# Fitting a minibinder to the immunity factor for TNT

A protein surface that mixes charged and oily groups poses an awkward problem. Covering the oily parts is favorable, but any charge buried along the way loses contact with water and needs a new partner. This site on the immunity factor for TNT, from Mycolicibacterium, is such a surface, with arginines, aspartates and glutamates scattered among valines, leucines and aromatic rings.

Here a 65-residue minibinder is mutated against that site, and each design is compared with the best one so far, called the reference. Every structure and every verdict on binding comes from computation, with nothing measured in a lab.

Target sequence: MNPLSPYRELMSWANRAGYSVTPTDQTNATVFWSDPGGEIRYYCRNEYGQRVSLTRVTREGPEELVLIAATNEVLQRYLIGRFGNVIRDELGLDVLRAPWTVDQVAEGYAVTDMGDDGCRALLRDGSVVAKAPEATLSLLTLVPLSHYMRLSIADLMDSFLDPHGAPLLENGHYA

Starting binder: RLRQLQDQLLNAKNSKEAESLANQIADFMIDNGAKEDDKVRVQIVFDAAKELFPFVDFDEIFRRI

Predicted complex (target, then binder):
């Protein structure tokens, strides 16, 4: 089963960001690829258990790991935020500036130091919610994700369409 | 100077601003002779900017340096 294939709202959201969706490619991945030539491609794959992985290819570059999510729902929130800022840029709205430091992680969450696997982990109550690679880039991935996790998918999408970013942001700041 | 431009790029609000700042960084480095340490830092900043502005071709801009 494809990790994201049944989620109609995410597919429509990706289309608004200029991405087409291939539900199942020959590697058994769900692929989000930028129109018209697939300049940017995201590959979502089921891992063992409920975990899902996200990789990205940009132009002629190599396939790079972006995120390993504990569940499909975690990955969906990441992608909503990723595509959401593209949508905002297309609408002429400022991107929702993500917090980038460990101390800006949402209440109830923590970000670990770099592990032996080259990833930081986002924890909720001691349980791994997601992992992301690279010392600096992982913070740009995991800290905003911690804030996305606090909202329903509908409220998160609404935030990216709201000129002021509400309810994700209040007065230009993450809660 | 170069650090100021890099900070501005990391805080860019839209893709037009980001692309303009990336080109200003490249122009500055061309005009002043790129040092290898500076190119490494700029690559890191461009990689971070790609996360918000995936359709700006930062790699093409970097190749000008």
């Amino acid at each position: 089963m494809n990790p994201l294939s049944p989620y109609r709202e995410l597919m429509s959201w990706a289309n608004r960001a200029g991405y087409s969706v291939t539900p199942t490619d020959q590697t058994n991945a769900t692929v989000f690829w930028s129109d018209p030539g697939g300049e940017i491609r995201y590959y979502c794959r089921n891992e063992y258990g409920q975990r899902v992985s996200l990789t990205r290819v940009t132009r002629e570059g190599p396939e790079e790991l972006v995120l390993i999510a504990a569940t499909n729902e975690v990955l969906q929130r990441y992608l909503i935020g990723r595509f959401g800022n593209v949508i905002r840029d297309e609408l002429g709205l400022d991107v929702l500036r993500a917090p980038w430091t460990v101390d800006q992680v949402a209440e109830g969450y923590a970000v670990t130091d770099m592990g032996d696997d080259g990833c930081r982990a986002l924890l909720r109550d001691g349980s791994v919610v997601a992992k992301a690679p690279e010392a600096t880039l992982s913070l740009l991935t995991l800290v905003p994700l911690s804030h996305y996790m606090r909202l329903s998918i509908a409220d998160l999408m609404d935030s990216f369409l709201d000129p002021h970013g509400a309810p994700l942001l209040e007065n230009g700041h993450y809660a | 100077r170069l650090r100021q431009l890099q900070d501005q790029l990391l805080n860019a609000k839209n893709s037009k601003e980001a692309e303009s700042l990336a080109n200003q960084i490249a122009d500055f480095m061309i005009d002043n002779g790129a040092k290898e340490d500076d190119k490494v830092r700029v690559q890191i900043v461009f990689d971070a900017a790609k996360e918000l502005f995936p359709f700006v071709d930062f790699d093409e801009i970097f190749r000008r340096i």

## 1. Asp47Arg

Asp47, in the binder's third helix, only grazes target Leu137. The Asp47Arg variant is predicted to bind about as well as the starting design.

The arginine forms salt bridges with target Glu64 and Glu134 and rests against Leu137, but binder Pro54 and Asp57 lose contacts elsewhere. The gains and losses may cancel, and the mutation is not kept.

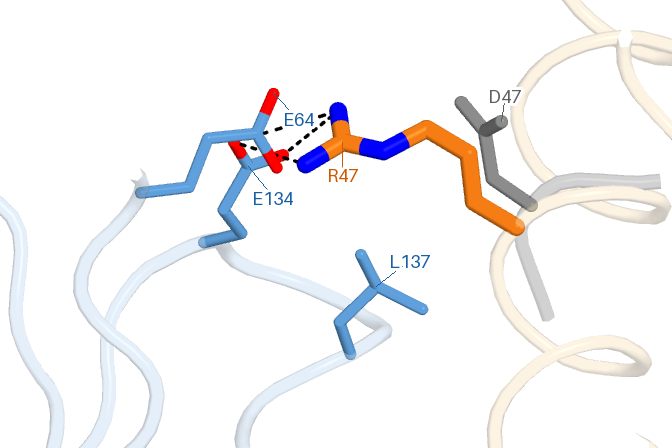
Asp47Arg beside target Glu64, Glu134 and Leu137, with the old side chain in gray, the new one in orange and target residues in blue. Only one of the repeated predictions is pictured each time, with dashes for its possible hydrogen bonds; the text follows the consensus of the predictions, so the two can differ.

## 2. Asn11Ser + Glu51Asp + Arg63Tyr

In the binder's first helix, the backbone of Asn11 hydrogen-bonds to target Arg97. Glu51, in the third, pairs with target Arg56 and Arg82, while Arg63, in the fourth, brushes target Glu60. The predicted change in binding is a decrease, so the reference stays.

Neither Ser11 nor Tyr63 finds a steady partner, and Asp51 keeps the salt bridge to target Arg56 but loses the one to Arg82. Shorter reach at position 51 may contribute, though the mutations cannot be separated.

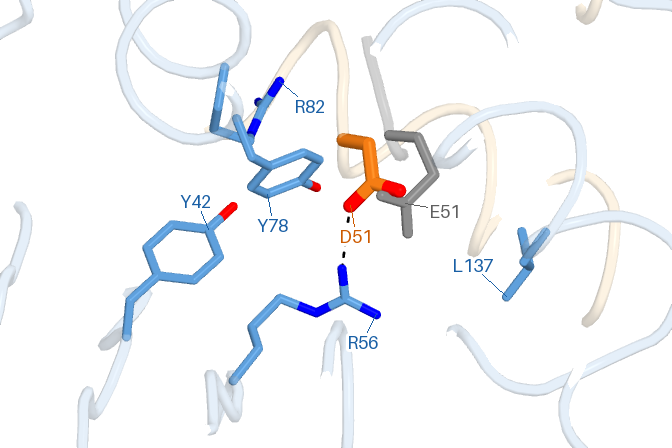
Glu51Asp with target Arg56, Tyr78 and Arg82.

## 3. Arg63Lys

Binder Arg63, with its glancing contact to target Glu60, now changes alone. Introduced into this binder, Arg63Lys is roughly neutral for predicted binding.

The lysine has no lasting contact with the target, suggesting that this position contributes little directly. Arg63 stays.

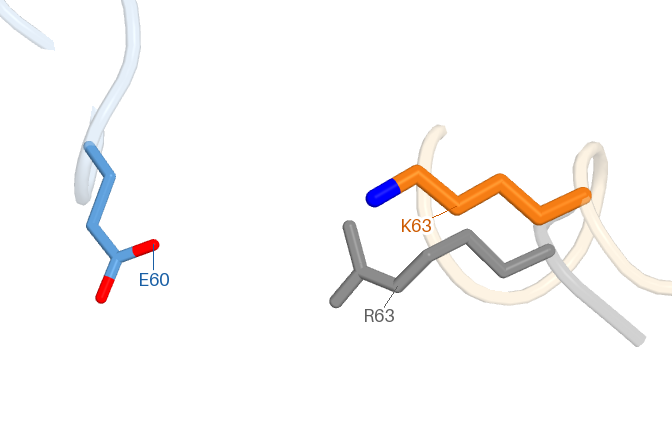
Arg63Lys near target Glu60.

## 4. Lys13Leu + Ser15Tyr + Phe55Met

Binder Lys13 sits in a loop, lying against target Asp94 and sharing a backbone hydrogen bond with Val95. Ser15, in the second helix, hydrogen-bonds to target Asp89. Phe55, in a later loop, nestles among target Tyr19, Ser34, Ile40 and Val86. With these mutations, the binder's predicted hold loosens sharply.

No reliable bound arrangement emerges, and the design is dropped. Losing the aromatic ring at 55 or crowding position 15 could be responsible, but there are no trustworthy contacts to check.

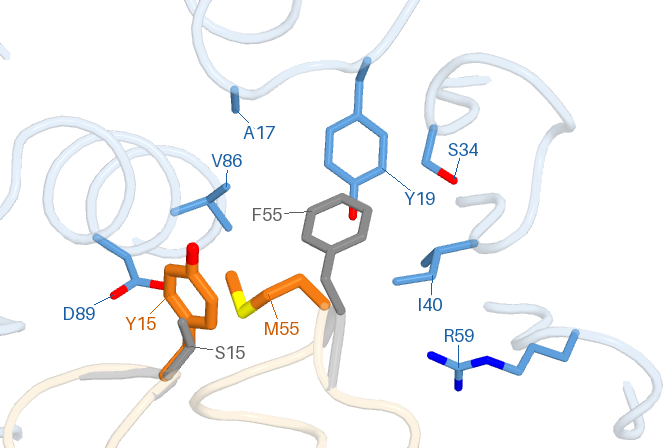
Phe55Met and Ser15Tyr, overlaid on the earlier design's pose, with target Tyr19, Ile40, Val86 and Asp89.

## 5. Asn14Arg

Binder loop residue Asn14 makes only faint contact with target Asp89. With arginine in its place, predicted binding improves over the reference.

Arg14 forms a salt bridge with target Asp89, hydrogen-bonds to the backbones of Asp89 and Gly92, and lies against Gly92. Binder Ile44 also settles onto target Thr136. A long, positive side chain rich in hydrogen-bond donors seems well suited to this acidic stretch. This design becomes the reference.

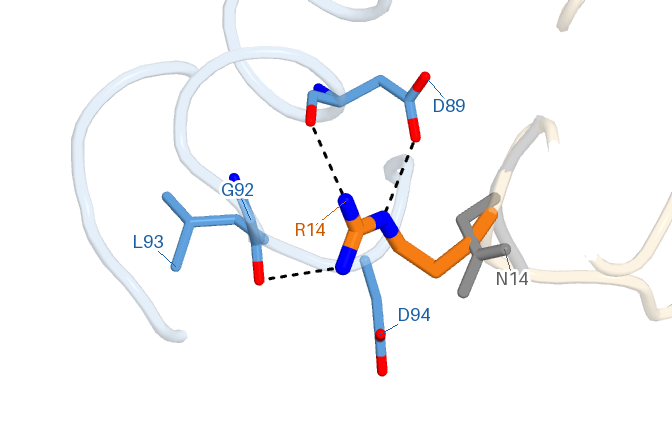
Asn14Arg with target Asp89, Gly92, Leu93 and Asp94.

## 6. Phe53Ser + Pro54Ser + Val56Ile

These residues occupy the loop after the binder's third helix. Phe53 leans on target Val95, and Pro54 on target Ile40 and Val86. Target Arg59 hydrogen-bonds to the proline's backbone and is just within reach of binder Val56. For this variant, the modelled interface is much weaker.

The binder cannot be placed with confidence, and the mutations are discarded. The serines plausibly remove nonpolar surface and slacken a loop that proline had stiffened.

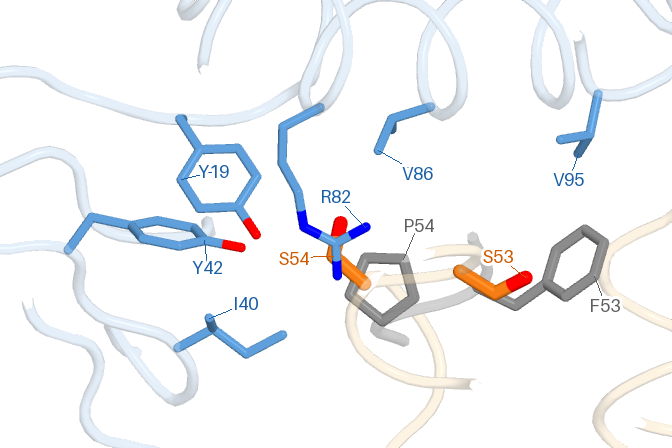
Pro54Ser and Phe53Ser with target Ile40, Val86 and Val95.

## 7. Arg14Ser + Gln43Glu

Binder Arg14 grips target Asp89 and Gly92, whereas Gln43, in the third helix, has no steady partner. The computed effect on binding is a decline, and the reference stands.

Ser14 scarcely reaches target Asp89, Glu43 stays out of contact, and the third helix loses its packing against target Thr136 and Leu137. Removing the arginine is the likelier cause, although an effect of Glu43 cannot be excluded.

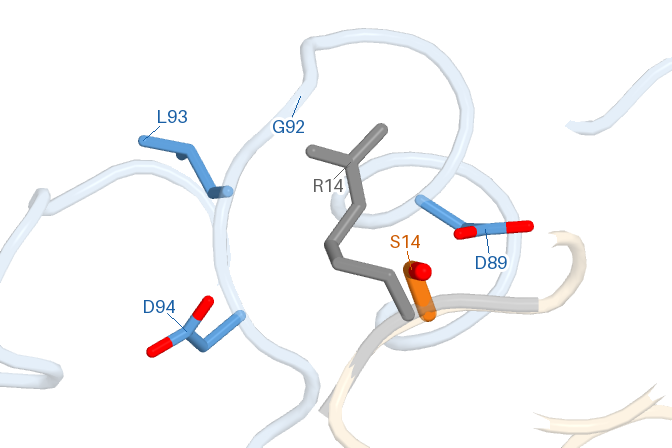
Arg14Ser with target Asp89, Gly92, Leu93 and Asp94.

## 8. Lys13Glu + Arg14Gln + Phe53Trp

Binder Lys13 and Arg14 run along the target from Asp89 to Val95, and binder Phe53 rests on that same valine. Together, the mutations are a large setback for predicted binding, and none is kept.

Glu13 retains its backbone bond but puts negative charge beside target Asp94. Gln14 hydrogen-bonds to target Gly92 and Asp94 without a salt bridge, and Trp53 only skims target Asp89 and Val95. Charge mismatch and a poorly seated ring may both contribute.

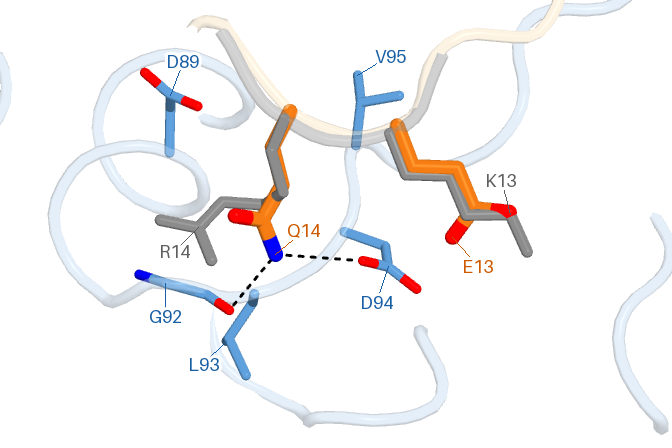
Arg14Gln and Lys13Glu with target Asp89, Gly92, Asp94 and Val95.

## 9. Lys13Glu + Arg14Lys

In the reference, binder Lys13 lies against target Asp94 while binder Arg14 pairs with target Asp89. With these mutations, the modelled grip on the target loosens, so both are set aside.

Lys14 touches target Gly92 and pairs with Asp94, but lacks arginine's hydrogen bonds to the target backbone. Glu13 gains a salt bridge to target Arg97 yet again sits near Asp94. Either that repulsion or the missing hydrogen bonds could explain the loss.

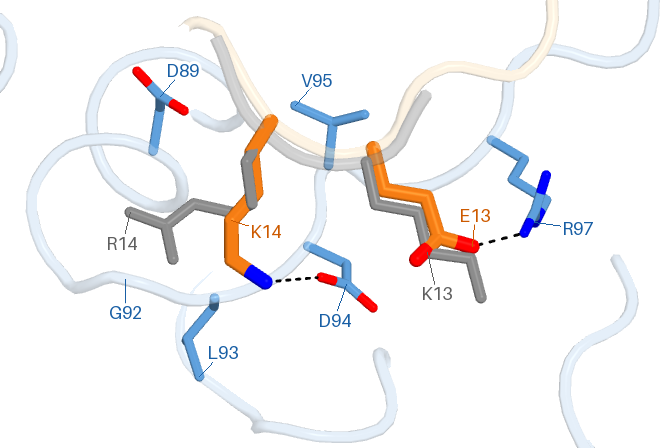
Arg14Lys and Lys13Glu with target Asp89, Gly92, Asp94 and Arg97.

## 10. Asp47Arg + Pro54Glu

Binder Asp47 now rests on target Leu137. Binder Pro54 covers target Ile40 and Val86, with its backbone bonded to Arg59. Predicted binding rises above the reference, and both mutations are carried forward.

Arg47 pairs with target Glu134 while staying on Leu137. Glu54 forms a salt bridge with target Arg82 and hydrogen-bonds to Tyr19 and Tyr42, which proline's side chain cannot do. Since Asp47Arg alone is neutral in design 1, Glu54 is the likelier contributor, though it is never tested alone.

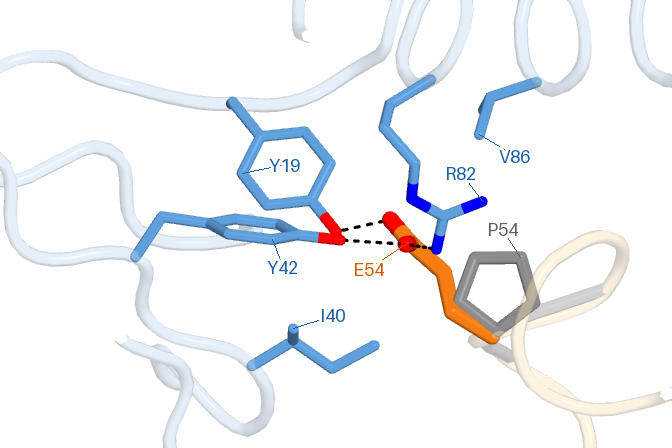
Pro54Glu with target Tyr19, Ile40, Tyr42 and Arg82.

## 11. Leu10Phe + Lys50Gln + Glu51Met

Leu10, in the binder's first helix, lightly touches target Arg97, and Lys50, in the third, grazes target Arg82. Binder Glu51 pairs with target Arg56 and bonds through its backbone to Arg82. This combination is an improvement for predicted binding and becomes the reference.

Phe10 meets target Trp100 and Leu140, while Gln50 stays peripheral. Met51 keeps the backbone bond and fits against target Arg82, Leu140 and Thr141. Binder Glu54 takes over the salt bridge to target Arg56, and binder Arg47 adds one to target Glu64, although backbone bonds to target Arg59 disappear. The set may succeed by covering nonpolar surface while keeping nearby charges paired.

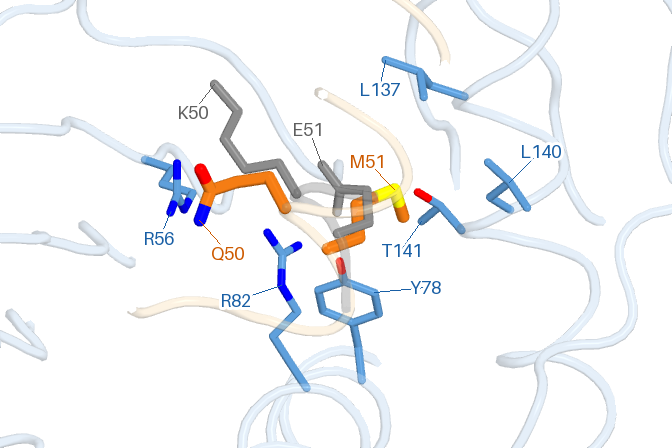
Glu51Met and Lys50Gln with target Arg56, Arg82, Leu140 and Thr141.

## 12. Arg14Ile + Leu52Ile + Phe55Gln

Binder Arg14 holds target Asp89 and Gly92, and binder Phe55 fills the patch around target Ile40 and Val86. Leu52, in the third helix, brushes target Asn85, Val95 and Leu96. This variant is predicted to bind far worse and is dropped.

With no dependable placement of the binder, there are no new contacts to read. Removing a salt bridge and aromatic packing at once is a plausible cause.

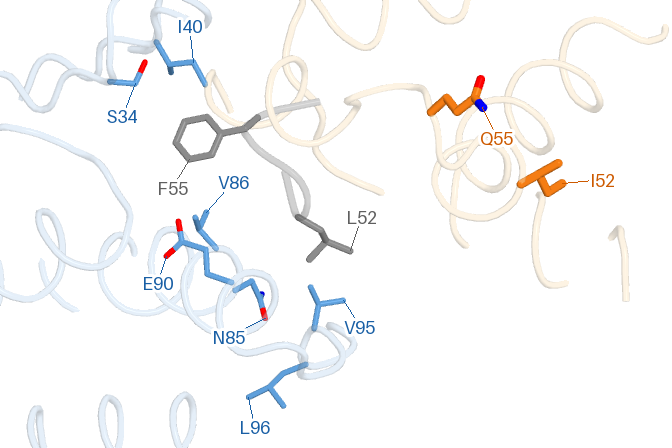
Phe55Gln and Leu52Ile, overlaid on the earlier design's pose, with target Ile40, Asn85, Val86 and Val95.

## 13. Ser15Ala + Met51Lys

Binder Ser15 bonds to target Asp89 through both side chain and backbone, and binder Met51 lies against target Arg82, Leu140 and Thr141. The computed change in binding is essentially nil, so the reference remains.

Ala15 preserves the backbone bond, hinting that the hydroxyl is dispensable. Lys51 comes close to the like charge of target Arg82, but packs against Leu137 and Leu140 and hydrogen-bonds to Thr141. Its long carbon chain probably stands in for methionine.

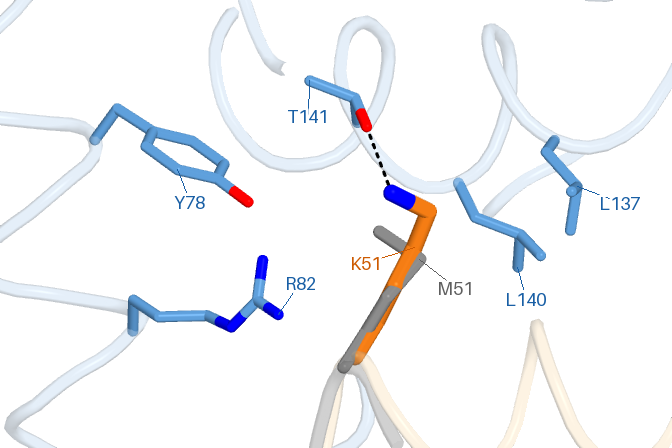
Met51Lys with target Arg82, Leu137, Leu140 and Thr141.

## 14. Met51Ser

Binder Met51, spanning target Arg82, Leu140 and Thr141, now changes by itself. With Met51Ser, the predicted hold weakens, and methionine stays.

Serine hardly reaches target Arg82, and binder Phe10 loses contact with target Leu140. Alongside the tolerated lysine and the poorer design containing aspartate, this suggests that position 51 needs length for packing.

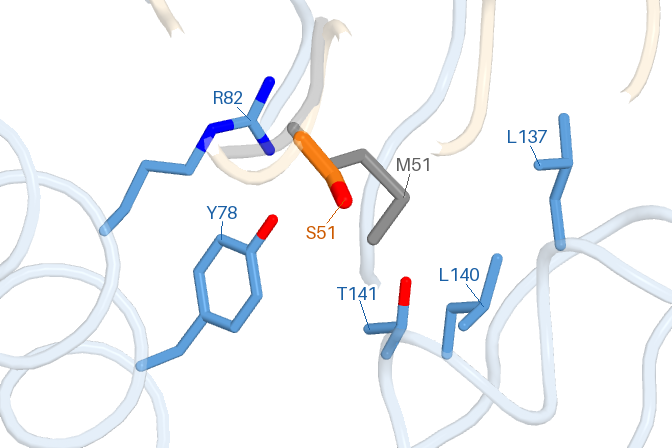
Met51Ser with target Arg82, Leu137, Leu140 and Thr141.

## 15. Phe10Gly + Arg14Lys

Binder Phe10 sits on target Trp100 and Leu140, and binder Arg14 engages target Asp89 and Gly92. Predicted binding holds about steady against the reference, which is retained.

Gly10 makes a backbone hydrogen bond to target Arg97, and Lys14 pairs with target Asp94 while lying along Gly92 and Leu93. Binder Gln50 and Leu52 gain contacts that may compensate for the missing ring. Phe10 thus appears nonessential, and the tolerance of Lys14 points toward Glu13 as the trouble in design 9.

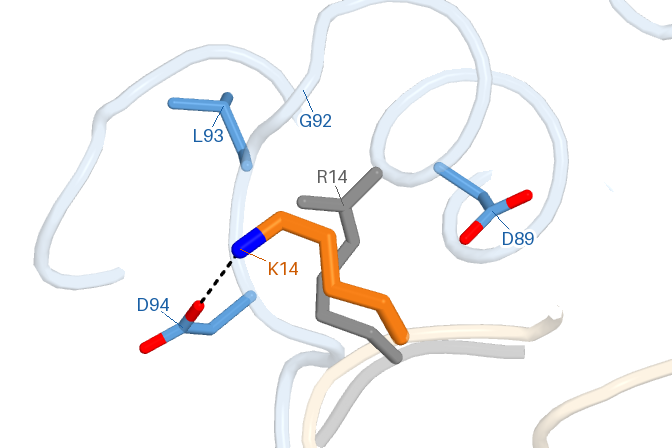
Arg14Lys with target Asp89, Gly92, Leu93 and Asp94.

## 16. Arg47Glu + Arg63Asn

Binder Arg47 bridges target Glu64 and Glu134 and rests on Leu137, while binder Arg63 has no stable contact. For this variant, the computed interface is far weaker, and neither mutation is kept.

No convincing complex emerges. Repulsion between Glu47 and the target's glutamates is plausible, but earlier references tolerate aspartate here, so charge alone is an incomplete explanation. Glutamate's longer reach, the changed surroundings or Arg63Asn may also matter.

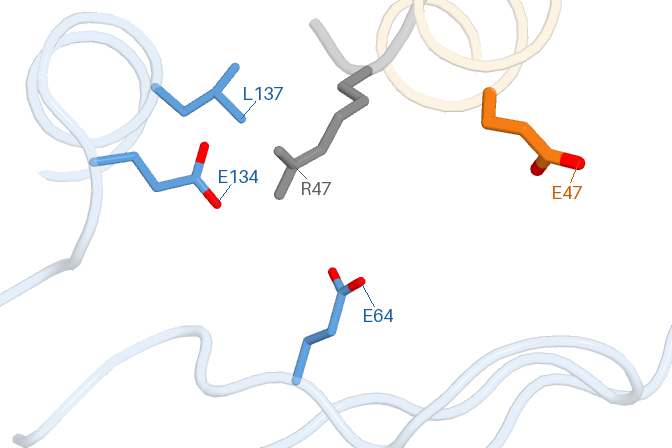
Arg47Glu, overlaid on the earlier design's pose, with target Glu64, Glu134 and Leu137.

## What this target wants

The best binder overall is design 11, which carries Leu10Phe + Asn14Arg + Asp47Arg + Lys50Gln + Glu51Met + Pro54Glu. It is predicted to bind far better than the start, with a confidently modelled interface.

Final binder: RLRQLQDQLFNAKRSKEAESLANQIADFMIDNGAKEDDKVRVQIVFRAAQMLFEFVDFDEIFRRI

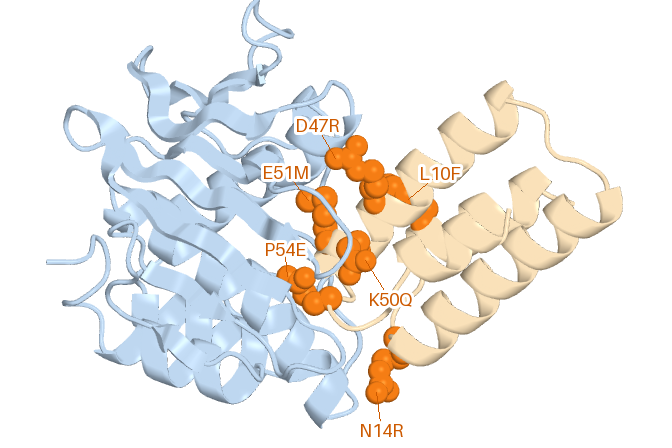
The final complex, with the target in pale blue, the binder in pale orange and side chains that differ from the start as orange spheres.

Facing target Asp89 and Asp94, the predictions favor a positive binder loop. Arginine at 14 is the only gain traced to a single mutation, though lysine appears able to substitute. On either side, positions 13 and 15 supply backbone hydrogen bonds.

In the binder's third helix, they favor a long side chain at 51 that can pack near target Leu140, and they accommodate arginine at 47 beside target Glu64 and Glu134. In the following loop, the preferred arrangement is glutamate at 54, facing target Tyr42, Arg56 and Arg82, between phenylalanines at 53 and 55 that cover nonpolar surface. The binder's Phe10 ring and Ser15 hydroxyl look more negotiable.

The predictions argue directly against shrinking position 51 to serine. On the less certain evidence of combined mutations, they also discourage glutamate at 13 or 47, an uncharged residue at 14, and replacing either phenylalanine at 53 or 55.